A nanobody against adenosylcobinamide kinase

An arginine on a helix of adenosylcobinamide kinase from Eubacteriales stands at the centre of this binding site, offering a positive tip for salt bridges and a long stem for nonpolar contact. Every structure and outcome here comes from computer modelling, with no experimental check.

Target: MQEIRFAEKNSGRIVLVTGGVRSGKSLFAEQLAASLANKVLYLATSEIRDQEMAIRVRSHQNRRPSNWSTIEEPIKIKEVIAAIGQEYQVVLLDCLTLFVANLMAKHGLMHETEDNSLSVIPEQENLIYQEIEQICRLLKTARATTIIVTNEVGWGIVPAYPVGRLFRDLVGKCNQIAASYSDEVYLLVAGLPVRIK

Starting nanobody: QVQLVESGGGLVQAGGSLRLSCAASGFTGPIDMMGWYRQAPGKEREFVAAIFMDDGSSYYADSVKGRFTISRDNAKNTVYLQMNSLKPEDTAVYYCAVFIIERGGPPTTYRYWGQGTQVTVSS

Predicted structure:
Amino acid sequence: MQEIRFAEKNSGRIVLVTGGVRSGKSLFAEQLAASLANKVLYLATSEIRDQEMAIRVRSHQNRRPSNWSTIEEPIKIKEVIAAIGQEYQVVLLDCLTLFVANLMAKHGLMHETEDNSLSVIPEQENLIYQEIEQICRLLKTARATTIIVTNEVGWGIVPAYPVGRLFRDLVGKCNQIAASYSDEVYLLVAGLPVRIK
Amino acid sequence: QVQLVESGGGLVQAGGSLRLSCAASGFTGPIDMMGWYRQAPGKEREFVAAIFMDDGSSYYADSVKGRFTISRDNAKNTVYLQMNSLKPEDTAVYYCAVFIIERGGPPTTYRYWGQGTQVTVSS
């Protein structure tokens, strides 16, 4: 009998790590990745465009084992995930928050009109939600465990500018999408992890 | 009972073309993604191409991008891999894969493999 050779649970998992600014989420995610595998890919969604970003990237590099790899890709995350195949046991995606900002820029959502308003249609927002969902679906088919770092930006001060408020809304929705595909979700509070899924 | 039936493999000279197909049957719900993986002797199985069945979004390994094209026929739950400009390093057993992603609670992904079809590219 040879109808299906193998039916199996996929070994890859998604772990979402969220929290506020300086909550300890990046350190927790790095420690979790190191505990799961020796061969980790650090996948950065930021470009090094200022000294603060360079310091963050360097600080991570200083903490990681020498056998970790780094890829910087602000937009083409699906292509990176598809290309890495079975090379890595763990992927640390840092971070979903900046990735949403990058997608907003790509889709022209970073401009305000002269009257301090946004010309945004639901179709543009849906492109961002669809991209996050497609990434999560692709990650669920990978063999690697993926740790996604994000931020609860909506828990902070409400920005004075409409684009800042839109960013909060988009990140909040994208976090819900990522969480729905995640096997585990951790909230970092004052350096302490709380498992909420 | 579920089945994956691969076809289209064979022997071809370098620079030639082959078209693989994989028909999926017996699945009671929608398939999320279908794809192709390959395994050369002494090597690990590696990703080649995948396509989401709902919207047709496709993804390729760097080694085949521009030469291979994946496509689907949703009415038949079938995917095709058009392989052009074949090279000896493309020689492998090609496996069809089906992915079903269950949502709700902790999401679970199930992967189903076909039996494989041999592709041999002679120099």

Numbering runs sequentially along each chain, without an antibody scheme. The arginine is the target's R137. At the start, the binder's D32 and D54 form salt bridges with it, while F52 and I101 lie against it. Each round is compared with the baseline, the best design so far, and swaps are always in the binder.

Round 1. With M33I in CDR1 and R111K in CDR3, the design ranks lower. The nanobody docks differently: M33 rests on the target's T141, whereas I33 lies against E79 and A83. R111 holds the target's E8 by a salt bridge and a backbone hydrogen bond, and also bonds to N10, but K111 only grazes Q86 and E87. Lysine keeps the charge with fewer hydrogen-bonding options, though either swap could be behind the move. Both are dropped.

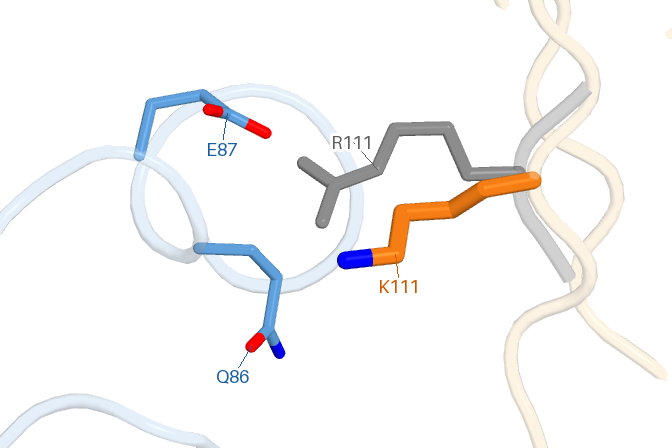
R111K near the target's Q86 and E87, with the old binder laid onto the new pose; in close-ups the old side chain is gray, the new one orange and target residues blue. In every panel, a dashed line is a polar contact in that particular model; only those that persist from model to model count as bonds in the text.

Round 2. G105L, in CDR3, is predicted to bind much more tightly. Glycine hardly reaches the target's K197, while leucine settles against it, probably using the lysine's hydrocarbon stem as a nonpolar surface. The binder's M33 also gains contact with the target's R137 and L138, and Y59 with E79. The gain comes even though the binder's R111 loses its salt bridge to E8 and its bond to N10. This design becomes the baseline.

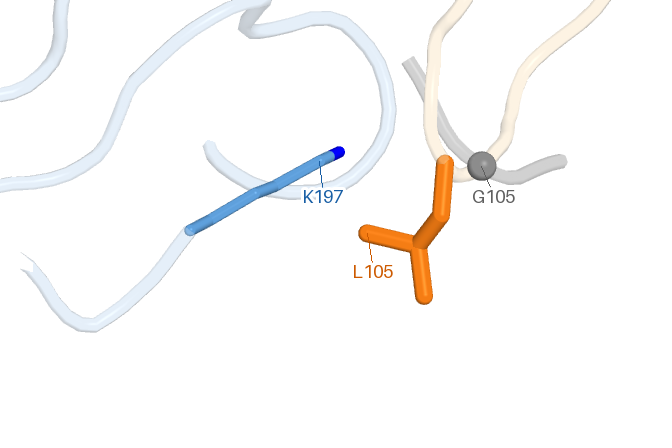
G105L beside the target's K197.

Round 3. Pairing D55N in CDR2 with T109V in CDR3 makes the modelled interaction much weaker. D55 hydrogen-bonds to the target's Q134, but the neutral N55 only brushes Q134 and R137. Valine, lacking threonine's hydroxyl, trades the target's S11 for K140. The binder's M33 also loses R137 and L138. The cost cannot be divided between the swaps, and neither is kept.

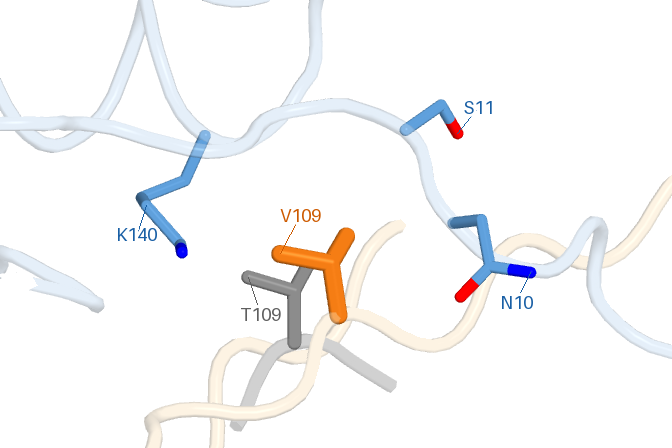
T109V with the target's N10, S11 and K140.

Round 4. Y110P, in CDR3, ranks far lower. The tyrosine lies against the target's K9, and with proline the nanobody cannot be placed reliably, so there are no new contacts to read. Proline removes the aromatic ring and constrains the backbone, either of which might unsettle the loop. Y110 stays.

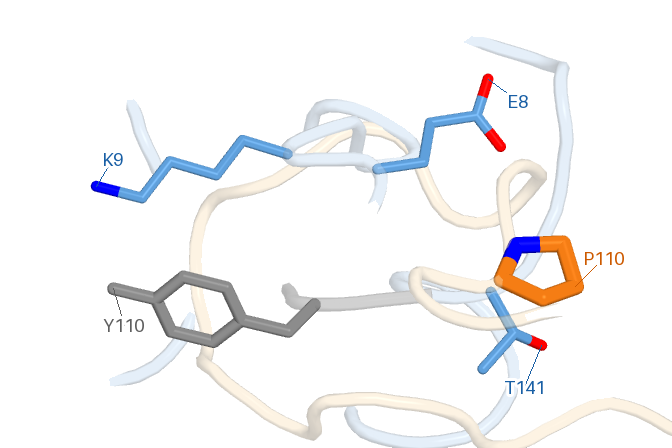
Y110P near the target's E8, K9 and T141, with the variant laid onto the earlier design's pose.

Round 5. Y110F is also predicted to bind far more weakly. Phenylalanine keeps the ring that meets the target's K9, yet the docking is again uncertain. Both replacements lack the hydroxyl, which suggests that it matters, but the contacts do not show why. The baseline holds.

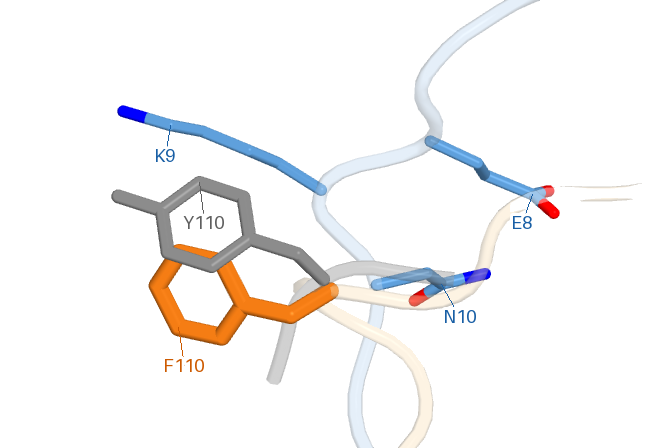
Y110F near the target's E8, K9 and N10, with the variant laid onto the earlier design's pose.

Round 6. The modelled interaction weakens sharply with F99W in CDR3. Both rings rest on the target's T141. The binder's R111 regains its salt bridge to E8 and D32 adds a backbone hydrogen bond with R137, but M33 loses R137, Y59 loses E79 and D62 loses A83. The larger ring may disturb the fit of its neighbours, and it is discarded.

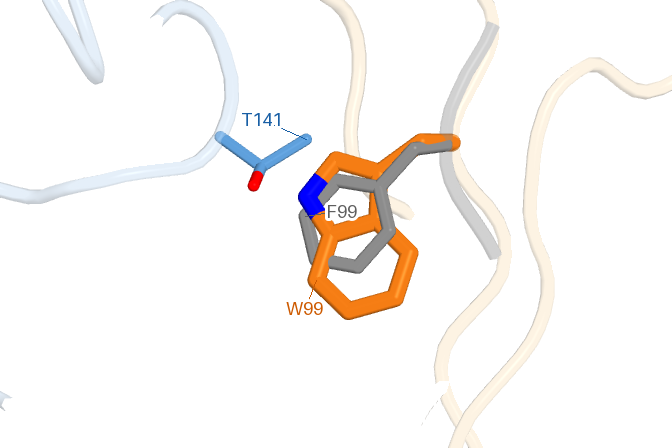
F99W against the target's T141.

Round 7. G29L in CDR1 and S58A in CDR2 together rank higher. Neither position makes lasting contact with the target before or after, so contacts do not explain the gain. An effect on loop shape is possible, and neither swap can be credited alone. Both enter the baseline.

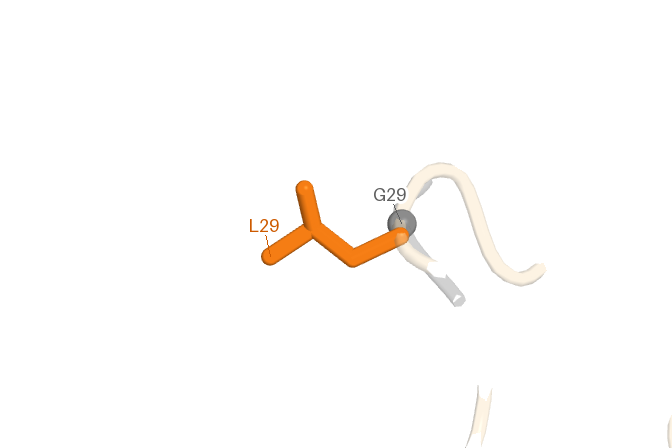
G29L, with no target residue close enough to be drawn.

Round 8. D55N in CDR2, now with R111D in CDR3, is predicted to bind more weakly. This time N55 hydrogen-bonds to the target's Q130 as well as Q134, so asparagine can preserve the link that aspartate makes. R111 bonds to the backbone of the target's K140, whereas the short, acidic D111 merely skims R5. That lost bond is a plausible cause, though the swap is not tested alone. Both are set aside.

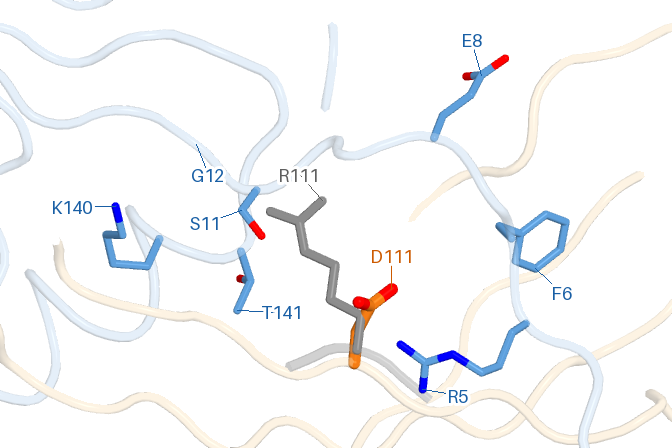
R111D with the target's R5, F6, E8, S11, G12, K140 and T141.

Round 9. D54I, in CDR2, ranks much lower. The aspartate forms a salt bridge with the target's R137 and a hydrogen bond with Q134. Isoleucine can do neither and finds no stable contact, and the binder's framework R45 loses its backbone hydrogen bond with Q86. This lone swap argues for a carboxylate here, and D54 remains.

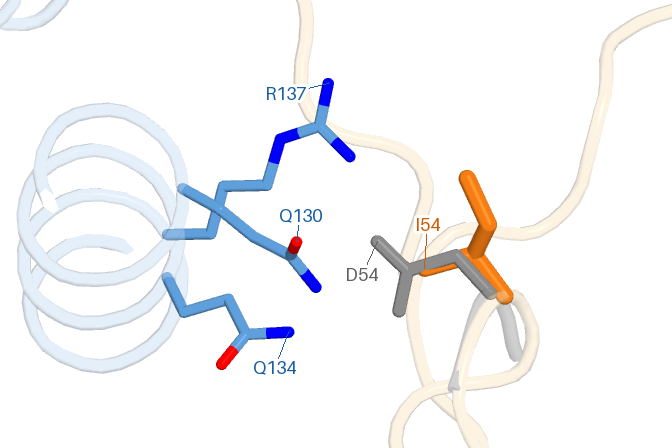
D54I near the target's Q130, Q134 and R137.

Round 10. Combining M33I in CDR1 with F52L in CDR2 leaves the ranking about level. The pose, however, is different. I33 leaves the target's R137, L138 and T141 for E79 and A83, and L52 leaves Q134 and R137 for K76 and E79. I33 finds the same partners as in round 1, hinting that this branched side chain encourages another docking arrangement. With no clear gain, the baseline stands.

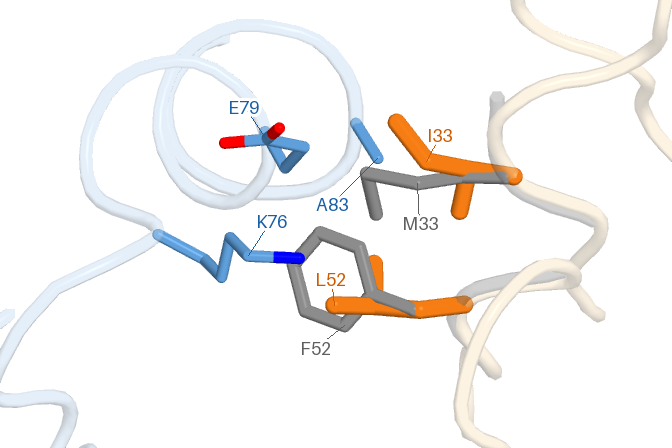
F52L and M33I with the target's K76, E79 and A83, the old binder laid onto the new pose.

Round 11. S57V in CDR2 plus P107K in CDR3 gives a far weaker modelled interaction. Position 57 only grazes the target's Q134 either way. P107 nestles among the target's K140, Y181, S182 and D183, while K107 makes a backbone hydrogen bond with K140 and lies along S180 and Y181. The pose shifts: the binder's F52 and Y59 gain L138, but M33 loses it along with R137. Proline's compact, rigid ring may help seat the loop, although the pairing leaves this open. Neither swap is retained.

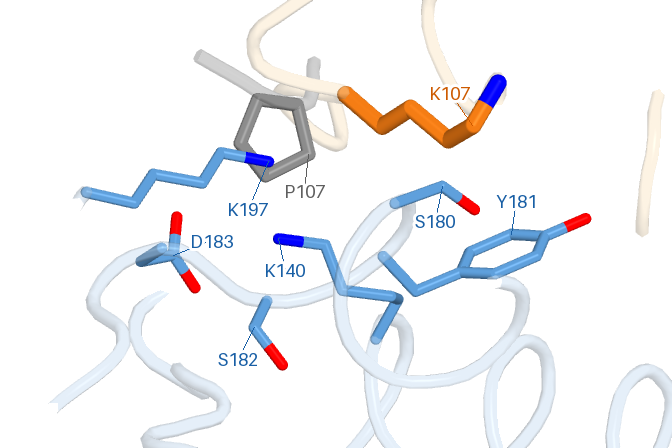
P107K among the target's K140, S180, Y181, S182, D183 and K197.

Round 12. M33Q, in CDR1, ranks lower. Methionine spreads across the target's R137, L138 and T141, whereas glutamine, similar in length but polar, hydrogen-bonds to the R137 backbone. The binder's D54 also loses its bond to Q134. This patch seems to prefer a flexible nonpolar chain, so M33 is kept.

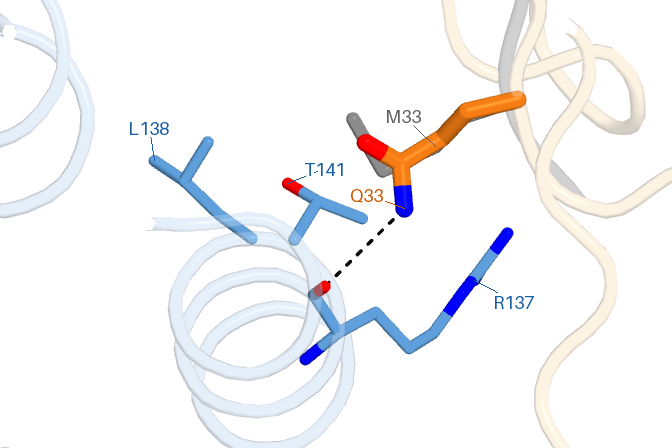
M33Q beside the target's R137, L138 and T141.

Round 13. Predicted binding is much weaker with F52S and Y59N, both in CDR2. F52 covers the target's Q134 and R137, while Y59 hydrogen-bonds to K78 and rests against K78 and E79. With small polar side chains in their place, no dependable pose emerges. Losing so much aromatic surface is a likely reason, though each ring's share is unknown. The baseline is unchanged.

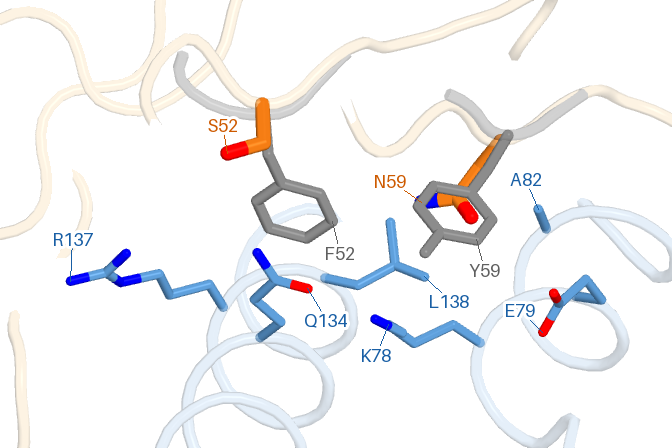
Y59N and F52S near the target's K78, E79, A82, Q134, R137 and L138, with the variant laid onto the earlier design's pose.

Round 14. R103H and L105F, both in CDR3, rank far lower. The shorter, mostly neutral histidine still lies against the target's S180 and Y181 and bonds to the S180 backbone, but gives up arginine's salt bridge with E133. F105 meets K197 as leucine does. The binder's S57 and Y59 gain bonds to Q134 while D54 loses its own. The missing salt bridge may matter, but so may the bulkier ring. Neither goes forward.

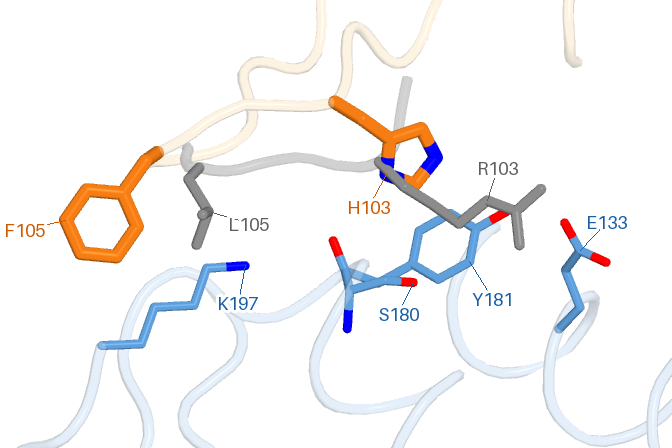
R103H and L105F with the target's E133, S180, Y181 and K197.

Round 15. With F52W and D55Y in CDR2, the modelled interaction is much weaker. Tryptophan shifts from the target's Q134 and R137 to R137 and L138, and Y55 leans on Q134 without aspartate's hydrogen bond. The binder's M33 loses R137 and L138, which suggests crowding by the added bulk. Both swaps are dropped.

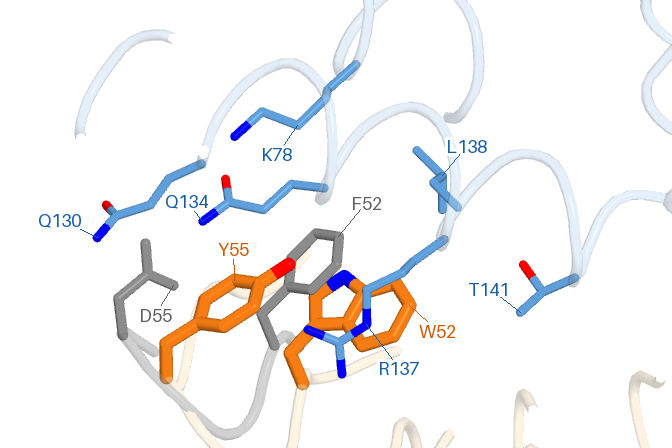
F52W and D55Y among the target's K78, Q130, Q134, R137, L138 and T141.

The best design overall is the baseline from round 7, carrying G29L, S58A and G105L. It ranks far higher than the start, and its predicted interface is moderately confident.

Final nanobody: QVQLVESGGGLVQAGGSLRLSCAASGFTLPIDMMGWYRQAPGKEREFVAAIFMDDGSAYYADSVKGRFTISRDNAKNTVYLQMNSLKPEDTAVYYCAVFIIERGLPPTTYRYWGQGTQVTVSS

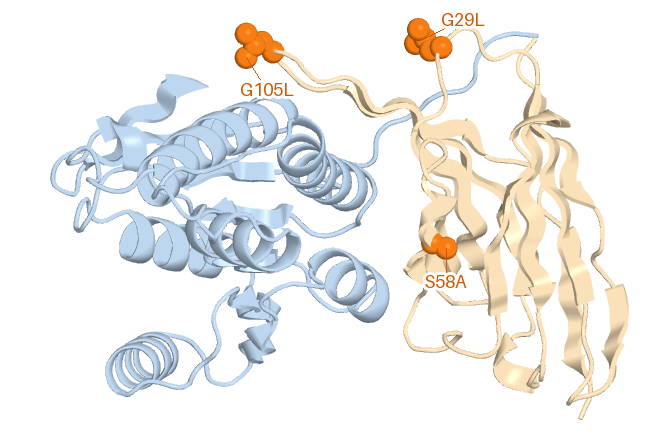
The whole final complex, with the target pale blue, the binder pale orange and side chains that differ from the start as orange spheres.

The predictions favor a binder that meets both the tip and the stem of the target's R137: acidic D32 and D54 for the charge, and nonpolar M33, F52 and I101 alongside. In CDR3, they favor leucine over glycine at 105 against the target's K197, phenylalanine over tryptophan at 99 against T141, and tyrosine at 110. Support is less direct for the binder's Y59 at K78, R103 at E133, P107 near Y181 and R111 at K140, which change only in paired swaps, as do the retained L29 and A58. The changes to avoid, on these predictions, are a nonpolar residue at 54, a polar one at 33, and either removing both CDR2 aromatic rings or adding bulk at 52 and 55 together.